Student: A histidine sits on a loop between a helix and a strand of our target, the ribosomal processing cysteine protease Prp from Bacillota. The target reads: MIKATIYHNSRKQLCGYCISGHAGFAQKGEDIVCAAVSILAINTVNAIEQLTTTHFHCNANEQKGGYLKIILSDAEKGINHDTELLLKAMVMGLEDLSKEYKKYIRLNYEEV
The starting antibody Fv reads: VH: QVQLLESGAELARPGASVKLSCKASGYTFKYYRMQWVRQRPGQGLEWIGAIFPKNGNARYSQKFKGKATLTADTSSSTASMQLSSLASEDSAVYYCARLDNRDDYWGQGTSVTVSS VL: DIQMTQSPSSLSASLGGKVTITCKANQDIDDNLAWYQHKPGKGPRLLIYYADDLKSGISSRFSGSGSGRDYSFSISNLEPEDAATYYCLQDYDWPLTFGGGTKLEIK

A model of the two together, with the target as the first chain:
Amino acid sequence: MIKATIYHNSRKQLCGYCISGHAGFAQKGEDIVCAAVSILAINTVNAIEQLTTTHFHCNANEQKGGYLKIILSDAEKGINHDTELLLKAMVMGLEDLSKEYKKYIRLNYEEV
Amino acid sequence: QVQLLESGAELARPGASVKLSCKASGYTFKYYRMQWVRQRPGQGLEWIGAIFPKNGNARYSQKFKGKATLTADTSSSTASMQLSSLASEDSAVYYCARLDNRDDYWGQGTSVTVSS
Amino acid sequence: DIQMTQSPSSLSASLGGKVTITCKANQDIDDNLAWYQHKPGKGPRLLIYYADDLKSGISSRFSGSGSGRDYSFSISNLEPEDAATYYCLQDYDWPLTFGGGTKLEIK
Repeated sequence: MIKATIYHNSRKQLCGYCISGHAGFAQKGEDIVCAAVSILAINTVNAIEQLTTTHFHCNANEQKGGYLKIILSDAEKGINHDTELLLKAMVMGLEDLSKEYKKYIRLNYEEV
Repeated sequence: QVQLLESGAELARPGASVKLSCKASGYTFKYYRMQWVRQRPGQGLEWIGAIFPKNGNARYSQKFKGKATLTADTSSSTASMQLSSLASEDSAVYYCARLDNRDDYWGQGTSVTVSS
Repeated sequence: DIQMTQSPSSLSASLGGKVTITCKANQDIDDNLAWYQHKPGKGPRLLIYYADDLKSGISSRFSGSGSGRDYSFSISNLEPEDAATYYCLQDYDWPLTFGGGTKLEIK
């Protein structure tokens, strides 16, 4: 089971995410979802880094199962428009996967 | 504790190259940009460039394109800047820095002196 | 590239007084502005981030304000250790750019 948590601030702006179980040894069917989640999550952090000046804190464990947590710095002060748009694009993809592959991915939302 | 330790002072002749290093500790090196800043004697601070160690993506101020080359080695947690075709105007103190919104971490500075 | 015009380039002020320094960007930078202090023989030091937020551990004698293109930085109740050069830095878009600096002398 892949777990995805989407963080938002008190203004309901997206400000981070945590993905776990998106890498490692997967069963048939689950390996497709693992690859899709991994691409979405990794591309999003790379895009935020490359296309914006937004700062973030990252905790990652690329060992068995995979773990990636991204929290935008000073999220309570407001989120850069372009960065929020990149996060929204990732969330659209994760929501689609969650609807299509309900057995393999669990999507949650949390306020930070 | 976040610490950035820069390499020692450099004395170089015009036309030579030098490589400055910045060893990071106390944080996950590959997931935070490393920035480079210089100050020439009697001049203001100048932003040189930044590198994201995870993917090696570097960007430079226009003034330093072709002059500076940024690299990062995640296995040793070390960022490096090579300065090429040195001239007297490259004599300066060079800083590495990790600049987050609310926090800043600076190396101690590396003096580069270019003399004939 | 975003240009930061900092003024004045130098200042002289008395102990206990107040000074104000300005930075003007050539485009809206949405409060992505920091103020740094730099003393000879030491590395730069962050004082203010996001235009008006005081860094933890920095004296409340330092303050920042402004929005859009126009930003100000003030030091109240000047002390001898405030003698330094001060810089704004925009962190809105690549490449990052410093203002030209303001050298503050305390008489």
How do they meet?

Tutor: That histidine, H55, lies against both CDR3 loops, while H:R33 and H:R59 form salt bridges with E49 on the helix. H: and L: mark the antibody's heavy and light chains, unprefixed residues are the target's, and numbering is sequential along each chain. All structures are computed, and each mutation's effect is inferred from the predicted interface rather than measured.

Student: What comes of K to F at position H:54 with G to R at position H:56?

Tutor: A predicted gain, making this the running best. In CDR-H2, H:F54 skims the helix much as the lysine does, and H:56 has no lasting contact either way. Elsewhere, H:N55 gains a hydrogen bond to E49 and H:Y31 meets N59, while H:Y32 stops leaning on H57. The benefit may be indirect.

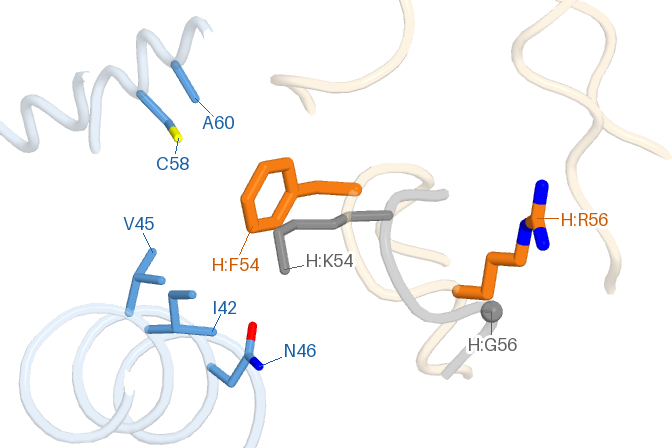
K to F at H:54 and G to R at H:56 with I42, V45, N46, C58 and A60, showing old side chains gray, new ones orange and target residues blue. The close-ups each come from a single predicted structure, whose polar contacts are dashed; some don't hold up in repeat predictions, and the text doesn't count them.

Student: And D to E at position H:100 with D to N at position L:93?

Tutor: Both are carried forward, with a predicted gain. These CDR3 positions only graze H55 and T53, respectively, before and after. L:W94 adds a hydrogen bond to the Q50 backbone, but the mutated residues' own contacts offer no explanation.

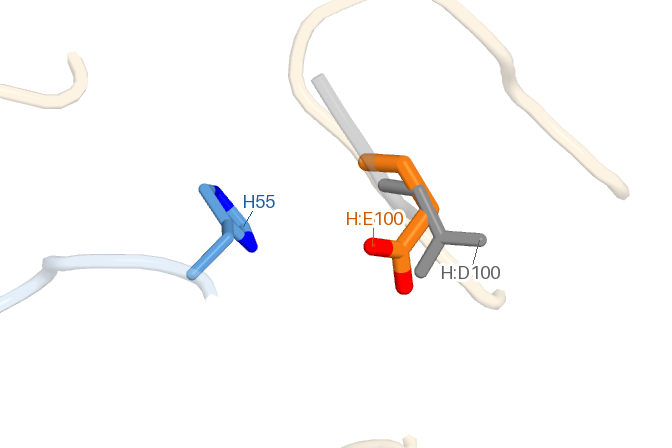
D to E at H:100, shown with H55.

Student: What about F to K at position H:54 and W to Y at position L:94?

Tutor: The predicted loss is large, so the running best stands. L:W94 rests against T52 and T53 and bonds to the backbone of Q50 and T52, which a smaller tyrosine may not reproduce here. The light contact of H:F54 is also at stake. The variant has no reliable placement, leaving the cause open.

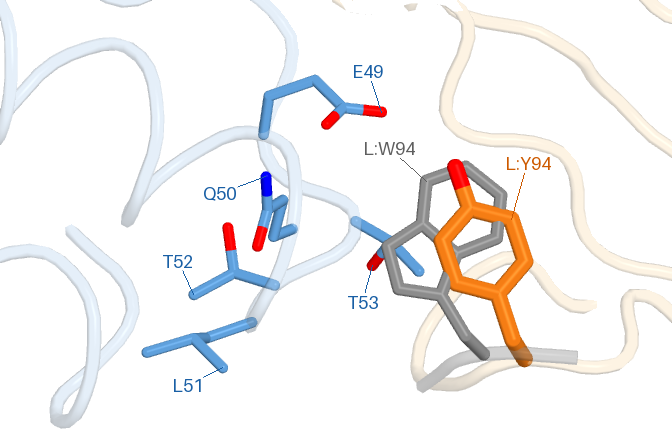
W to Y at L:94, with E49, Q50, L51, T52 and T53.

Student: Suppose we combine R to H at position H:33, N to W at position H:101, R to Q at position H:102 and Y to I at position L:50?

Tutor: That brings a predicted loss and is set aside. The antibody docks differently. In CDR-H1, H:H33 hydrogen-bonds to E49 but lacks arginine's salt bridge and its bonds to the loop backbone. H:W101 trades H55 and D74 for H57 and I71, H:Q102 drops the salt bridges to D74 and E76, and L:I50 lets go of D74 and K77. The new contacts apparently fail to compensate.

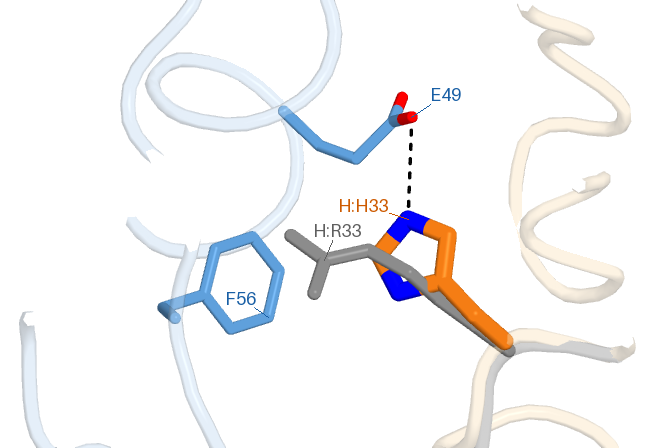
R to H at H:33 with E49 and F56, the old binder laid onto the new pose.

Student: How about R to K at position H:33, F to I at position H:52, N to G at position H:57 and L to Y at position L:96?

Tutor: A large predicted loss rules them out, and the docking is uncertain. Lysine keeps the charge but lacks the branched group with which H:R33 bonds to the backbone of E49, T52, T53 and T54. Isoleucine removes the ring covering E49 and F56. Either could matter, whereas H:N57 and L:L96 hardly reach the target.

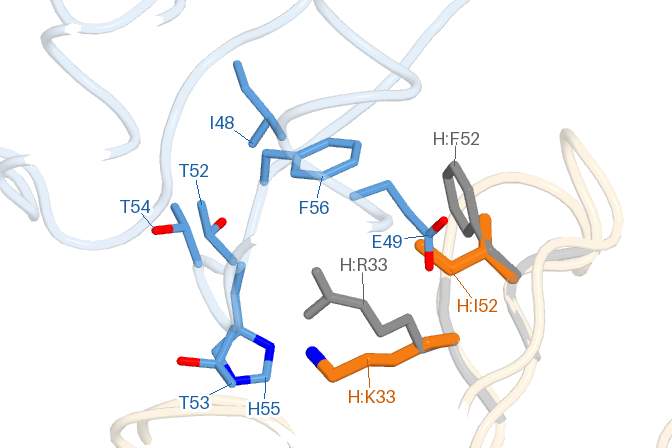
R to K at H:33 and F to I at H:52 with I48, E49 and T52 through F56, the variant laid onto the earlier pose.

Student: What of Y to F at position H:31, D to S at position H:103, N to D at position L:93 and W to F at position L:94?

Tutor: The running best stays, as this is a large predicted loss. H:F31 remains against C58 but loses the hydrogen bond to the A60 backbone. L:F94 still meets T53 but, lacking a side-chain donor, cannot bond to Q50 or T52. Those missing bonds may contribute; the other mutations change little contact.

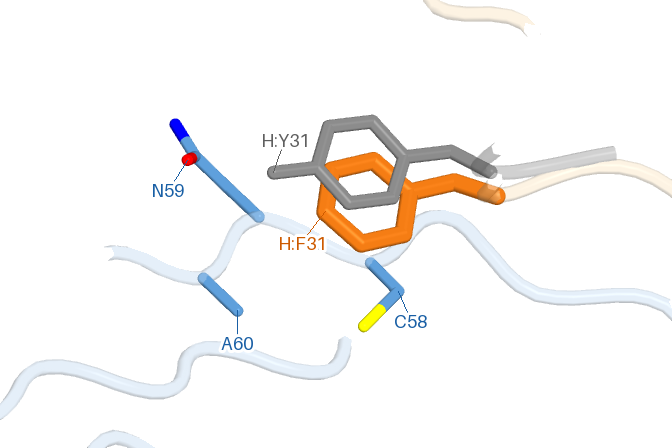
Y to F at H:31, with C58, N59 and A60.

Student: And R to L at position H:33, N to G at position H:101, Y to W at position L:50 and L to Y at position L:96?

Tutor: These are dropped after a large predicted loss, with no dependable docking. Leucine cannot supply arginine's polar bonds, glycine removes the side chain engaging H55 and D74, and tryptophan replaces a tyrosine bonded to D74. L:96 also grows near T53. Lost polar anchoring is a plausible cause.

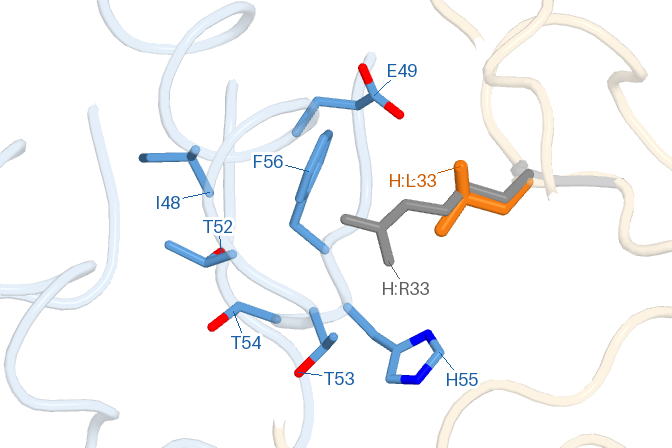
R to L at H:33 with I48, E49 and T52 through F56, the variant laid onto the earlier pose.

Student: What happens with Y to F at position H:31 and N to I at position L:93?

Tutor: Essentially no predicted change, and the running best remains. H:F31 lies along C58, N59 and A60 without tyrosine's hydrogen bond, and L:93 still just brushes T53. The hydroxyl seems dispensable, which shifts suspicion for the earlier H:F31 variant's loss toward its other mutations.

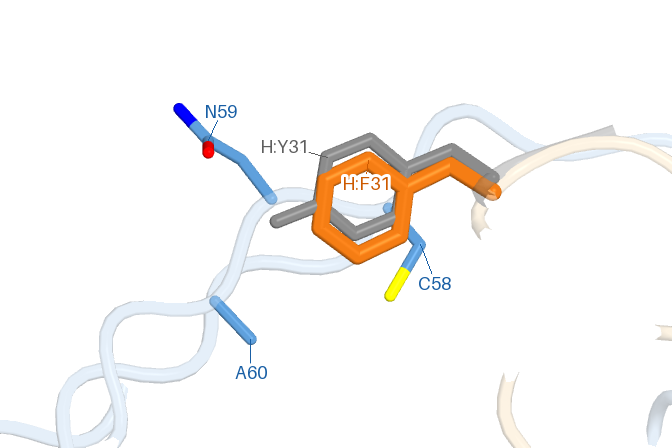
Y to F at H:31, beside C58, N59 and A60.

Student: What about R to Y at position H:59 with Y to S at position L:92?

Tutor: The pair gives a large predicted loss and is discarded, its placement unresolved. H:R59 offers a salt bridge to E49 and a hydrogen bond to Q50, and tyrosine has no charge to match. L:Y92 bonds to T53 through its backbone, which serine could do too, although the ring might support CDR-L3.

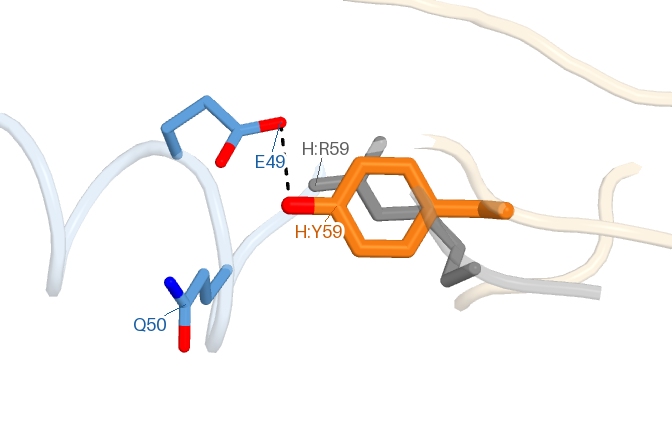
R to Y at H:59, with E49 and Q50.

Student: Take Y to F at position H:31, N to I at position H:101, R to P at position H:102 and W to Y at position L:94. What then?

Tutor: A predicted gain makes this the running best. H:F31 now nestles among I42, V45, C58 and L68, a hydrophobic patch suited to a ring without a hydroxyl. H:I101 leans on H55 and uses its backbone to bond with H55, H57 and S73. H:T28 gains a bond to A60, H:K30 pairs with E62, and H:Y32 settles against H57.

Student: Is anything given up?

Tutor: H:P102 lacks the salt bridges to D74 and E76, L:Y94 retains only its contact with T53, and H:R33 loses its salt bridge and some backbone bonds. Since H:F31 and L:Y94 also appear in variants that do not improve, the combination probably matters, perhaps through a reshaped CDR-H3.

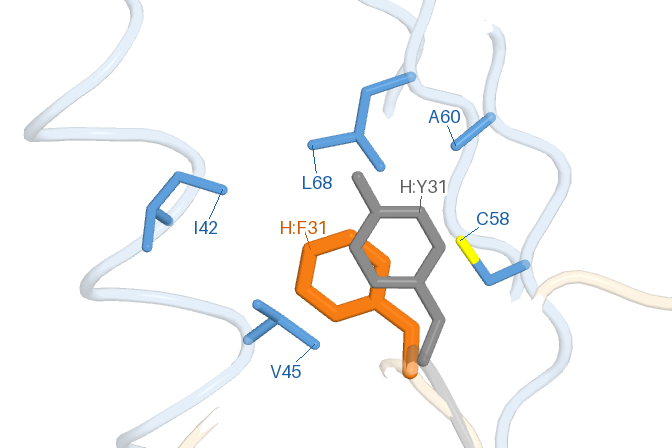
Y to F at H:31 with I42, V45, C58, A60 and L68, the old binder laid onto the new pose.

Student: How do F to R at position H:52 and Y to G at position L:50 fare?

Tutor: They incur a large predicted loss and are left behind. The rings of H:F52, against E49 and F56, and L:Y50, against D74, both disappear. Arginine might seem to suit E49, but no trustworthy arrangement emerges, so lost packing is only an inference.

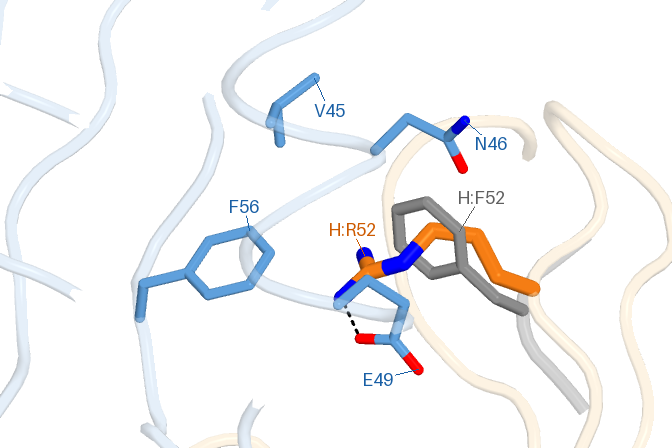
F to R at H:52, with V45, N46, E49 and F56.

Student: And F to Y at position H:54 with R to K at position H:98?

Tutor: Conservative as they look, the predicted loss is large, and neither is kept. H:F54 now presses against I42 and N46, where a hydroxyl might fit poorly. H:R98 only grazes H57 but could support CDR-H3. With the docking uncertain, the contacts cannot decide between them.

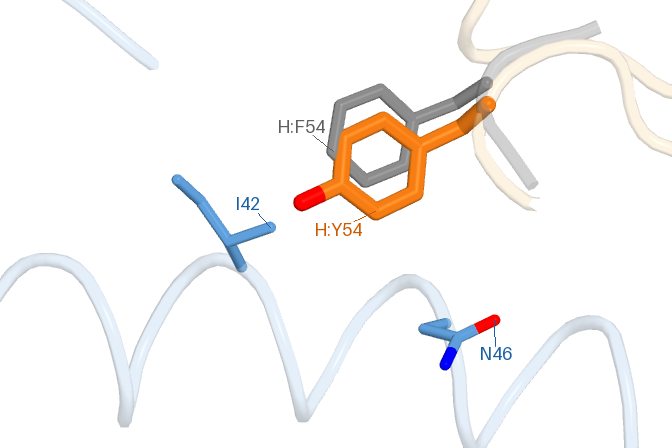
F to Y at H:54, with I42 and N46.

Student: What about K to A at position H:30 and I to L at position H:101?

Tutor: The prediction is about level, so the running best holds. Alanine gives up the E62 salt bridge, suggesting it is dispensable. H:L101 preserves the packing against H55 and the backbone bonds to H55 and S73, though its bond to H57 and the packing of H:E100 against H55 disappear.

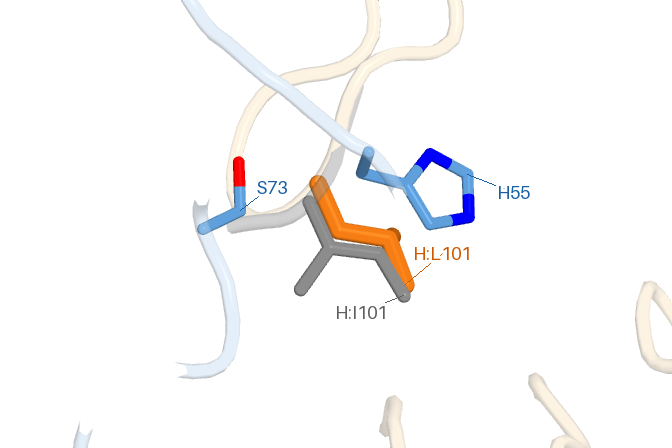
I to L at H:101, with H55 and S73.

Student: Suppose we make R to W at position H:33, Y to N at position L:50, Y to H at position L:92 and Y to F at position L:94?

Tutor: A large predicted loss follows, and none is retained. No convincing complex forms in the prediction. Bulky tryptophan is unlikely to copy arginine's bonds to the T52 and T54 backbone, while the light-chain mutations alter residues meeting D74 and T53. The blame may be shared.

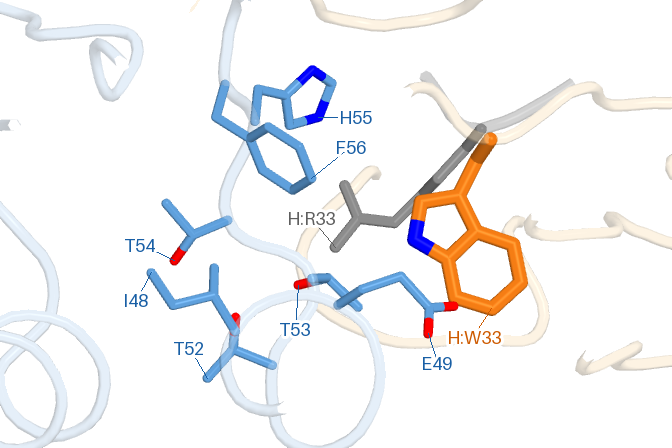
R to W at H:33 with I48, E49 and T52 through F56, the variant laid onto the earlier pose.

Student: What of T to I at position H:28 with F to L at position H:52?

Tutor: We keep the running best, given a large predicted loss and doubtful placement. H:T28 touches C58 and bonds to the A60 backbone, which isoleucine's side chain cannot do. Leucine is hydrophobic but lacks the flat face that H:F52 presents to E49 and F56. Either change could be responsible.

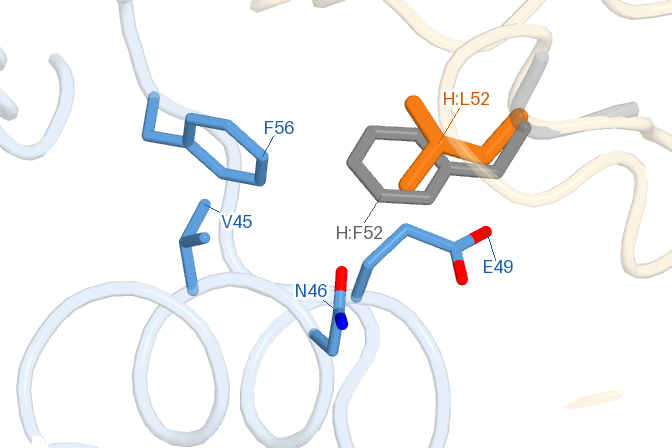
F to L at H:52, with V45, N46, E49 and F56.

Student: And E to D at position H:100 with I to Q at position H:101?

Tutor: This is a large predicted loss, so both are rejected. H:E100 lies against H55 and reaches the F56 backbone, perhaps too far for aspartate. Glutamine makes the neighbouring contact with H55 polar, which might unsettle this CDR-H3 arrangement. The variant's own contacts cannot be assigned reliably.

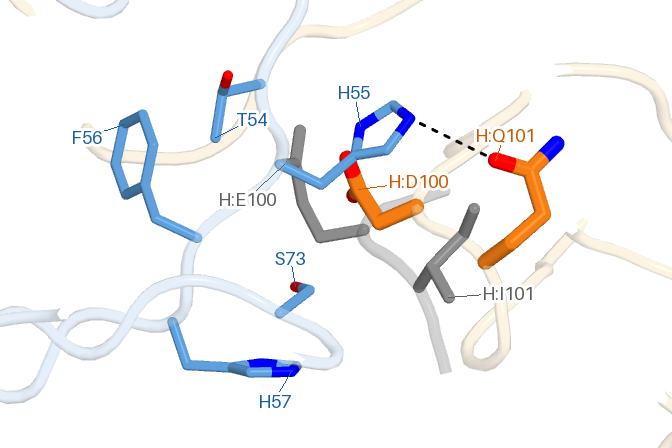
I to Q at H:101 and E to D at H:100, with T54, H55, F56, H57 and S73.

Student: What about F to E at position H:54 and D to S at position L:91?

Tutor: Neither is adopted, because the predicted loss is large. H:E54 hydrogen-bonds to N46 but forfeits the ring's packing against I42 and N46. L:S91 keeps the backbone bond to T53 but loses aspartate's hydrogen bond and packing with H55. Both losses plausibly count.

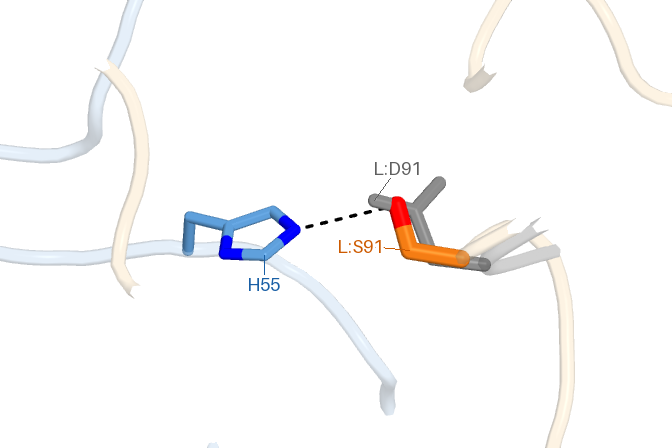
D to S at L:91, shown with H55.

Student: Which design is best overall?

Tutor: The one carrying H:F31, H:F54, H:R56, H:E100, H:I101, H:P102, L:N93 and L:Y94. It is a large predicted gain over the start, with a confidently modelled interface: VH: QVQLLESGAELARPGASVKLSCKASGYTFKFYRMQWVRQRPGQGLEWIGAIFPFNRNARYSQKFKGKATLTADTSSSTASMQLSSLASEDSAVYYCARLEIPDDYWGQGTSVTVSS VL: DIQMTQSPSSLSASLGGKVTITCKANQDIDDNLAWYQHKPGKGPRLLIYYADDLKSGISSRFSGSGSGRDYSFSISNLEPEDAATYYCLQDYNYPLTFGGGTKLEIK

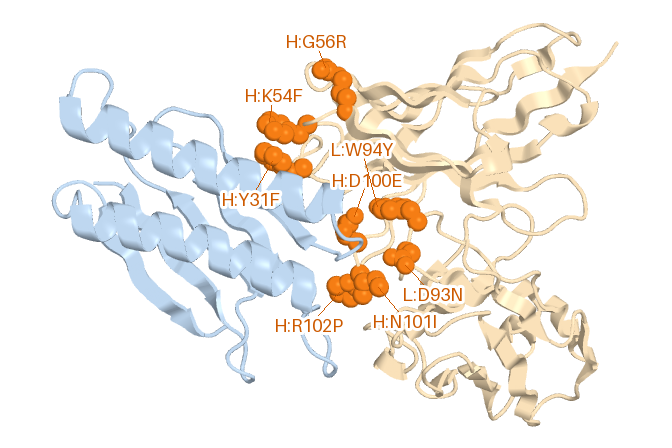
The whole final complex, with the target pale blue, the binder pale orange and side chains differing from the start as orange spheres.

Student: So what does this target want from a binder?

Tutor: The predictions favor nonpolar rings against the helix and strands: H:F31 in the patch of I42, V45, C58 and L68, H:F52 over E49 and F56, and H:F54 by I42 and N46. They favor polar partners for exposed backbone, with H:R33 at T52 and T54, H:R59 at Q50 and H:T28 at A60. Around H55 they favor L:D91, the longer acid at H:100 and isoleucine or leucine at H:101, with L:Y50 against D74 nearby.

The salt bridges from H:30 and H:102 appear optional. Avoid replacing H:R33, removing the ring at H:52, making H:54 polar or shortening the acids beside H55, bearing in mind that each warning rests on mutations made in combination.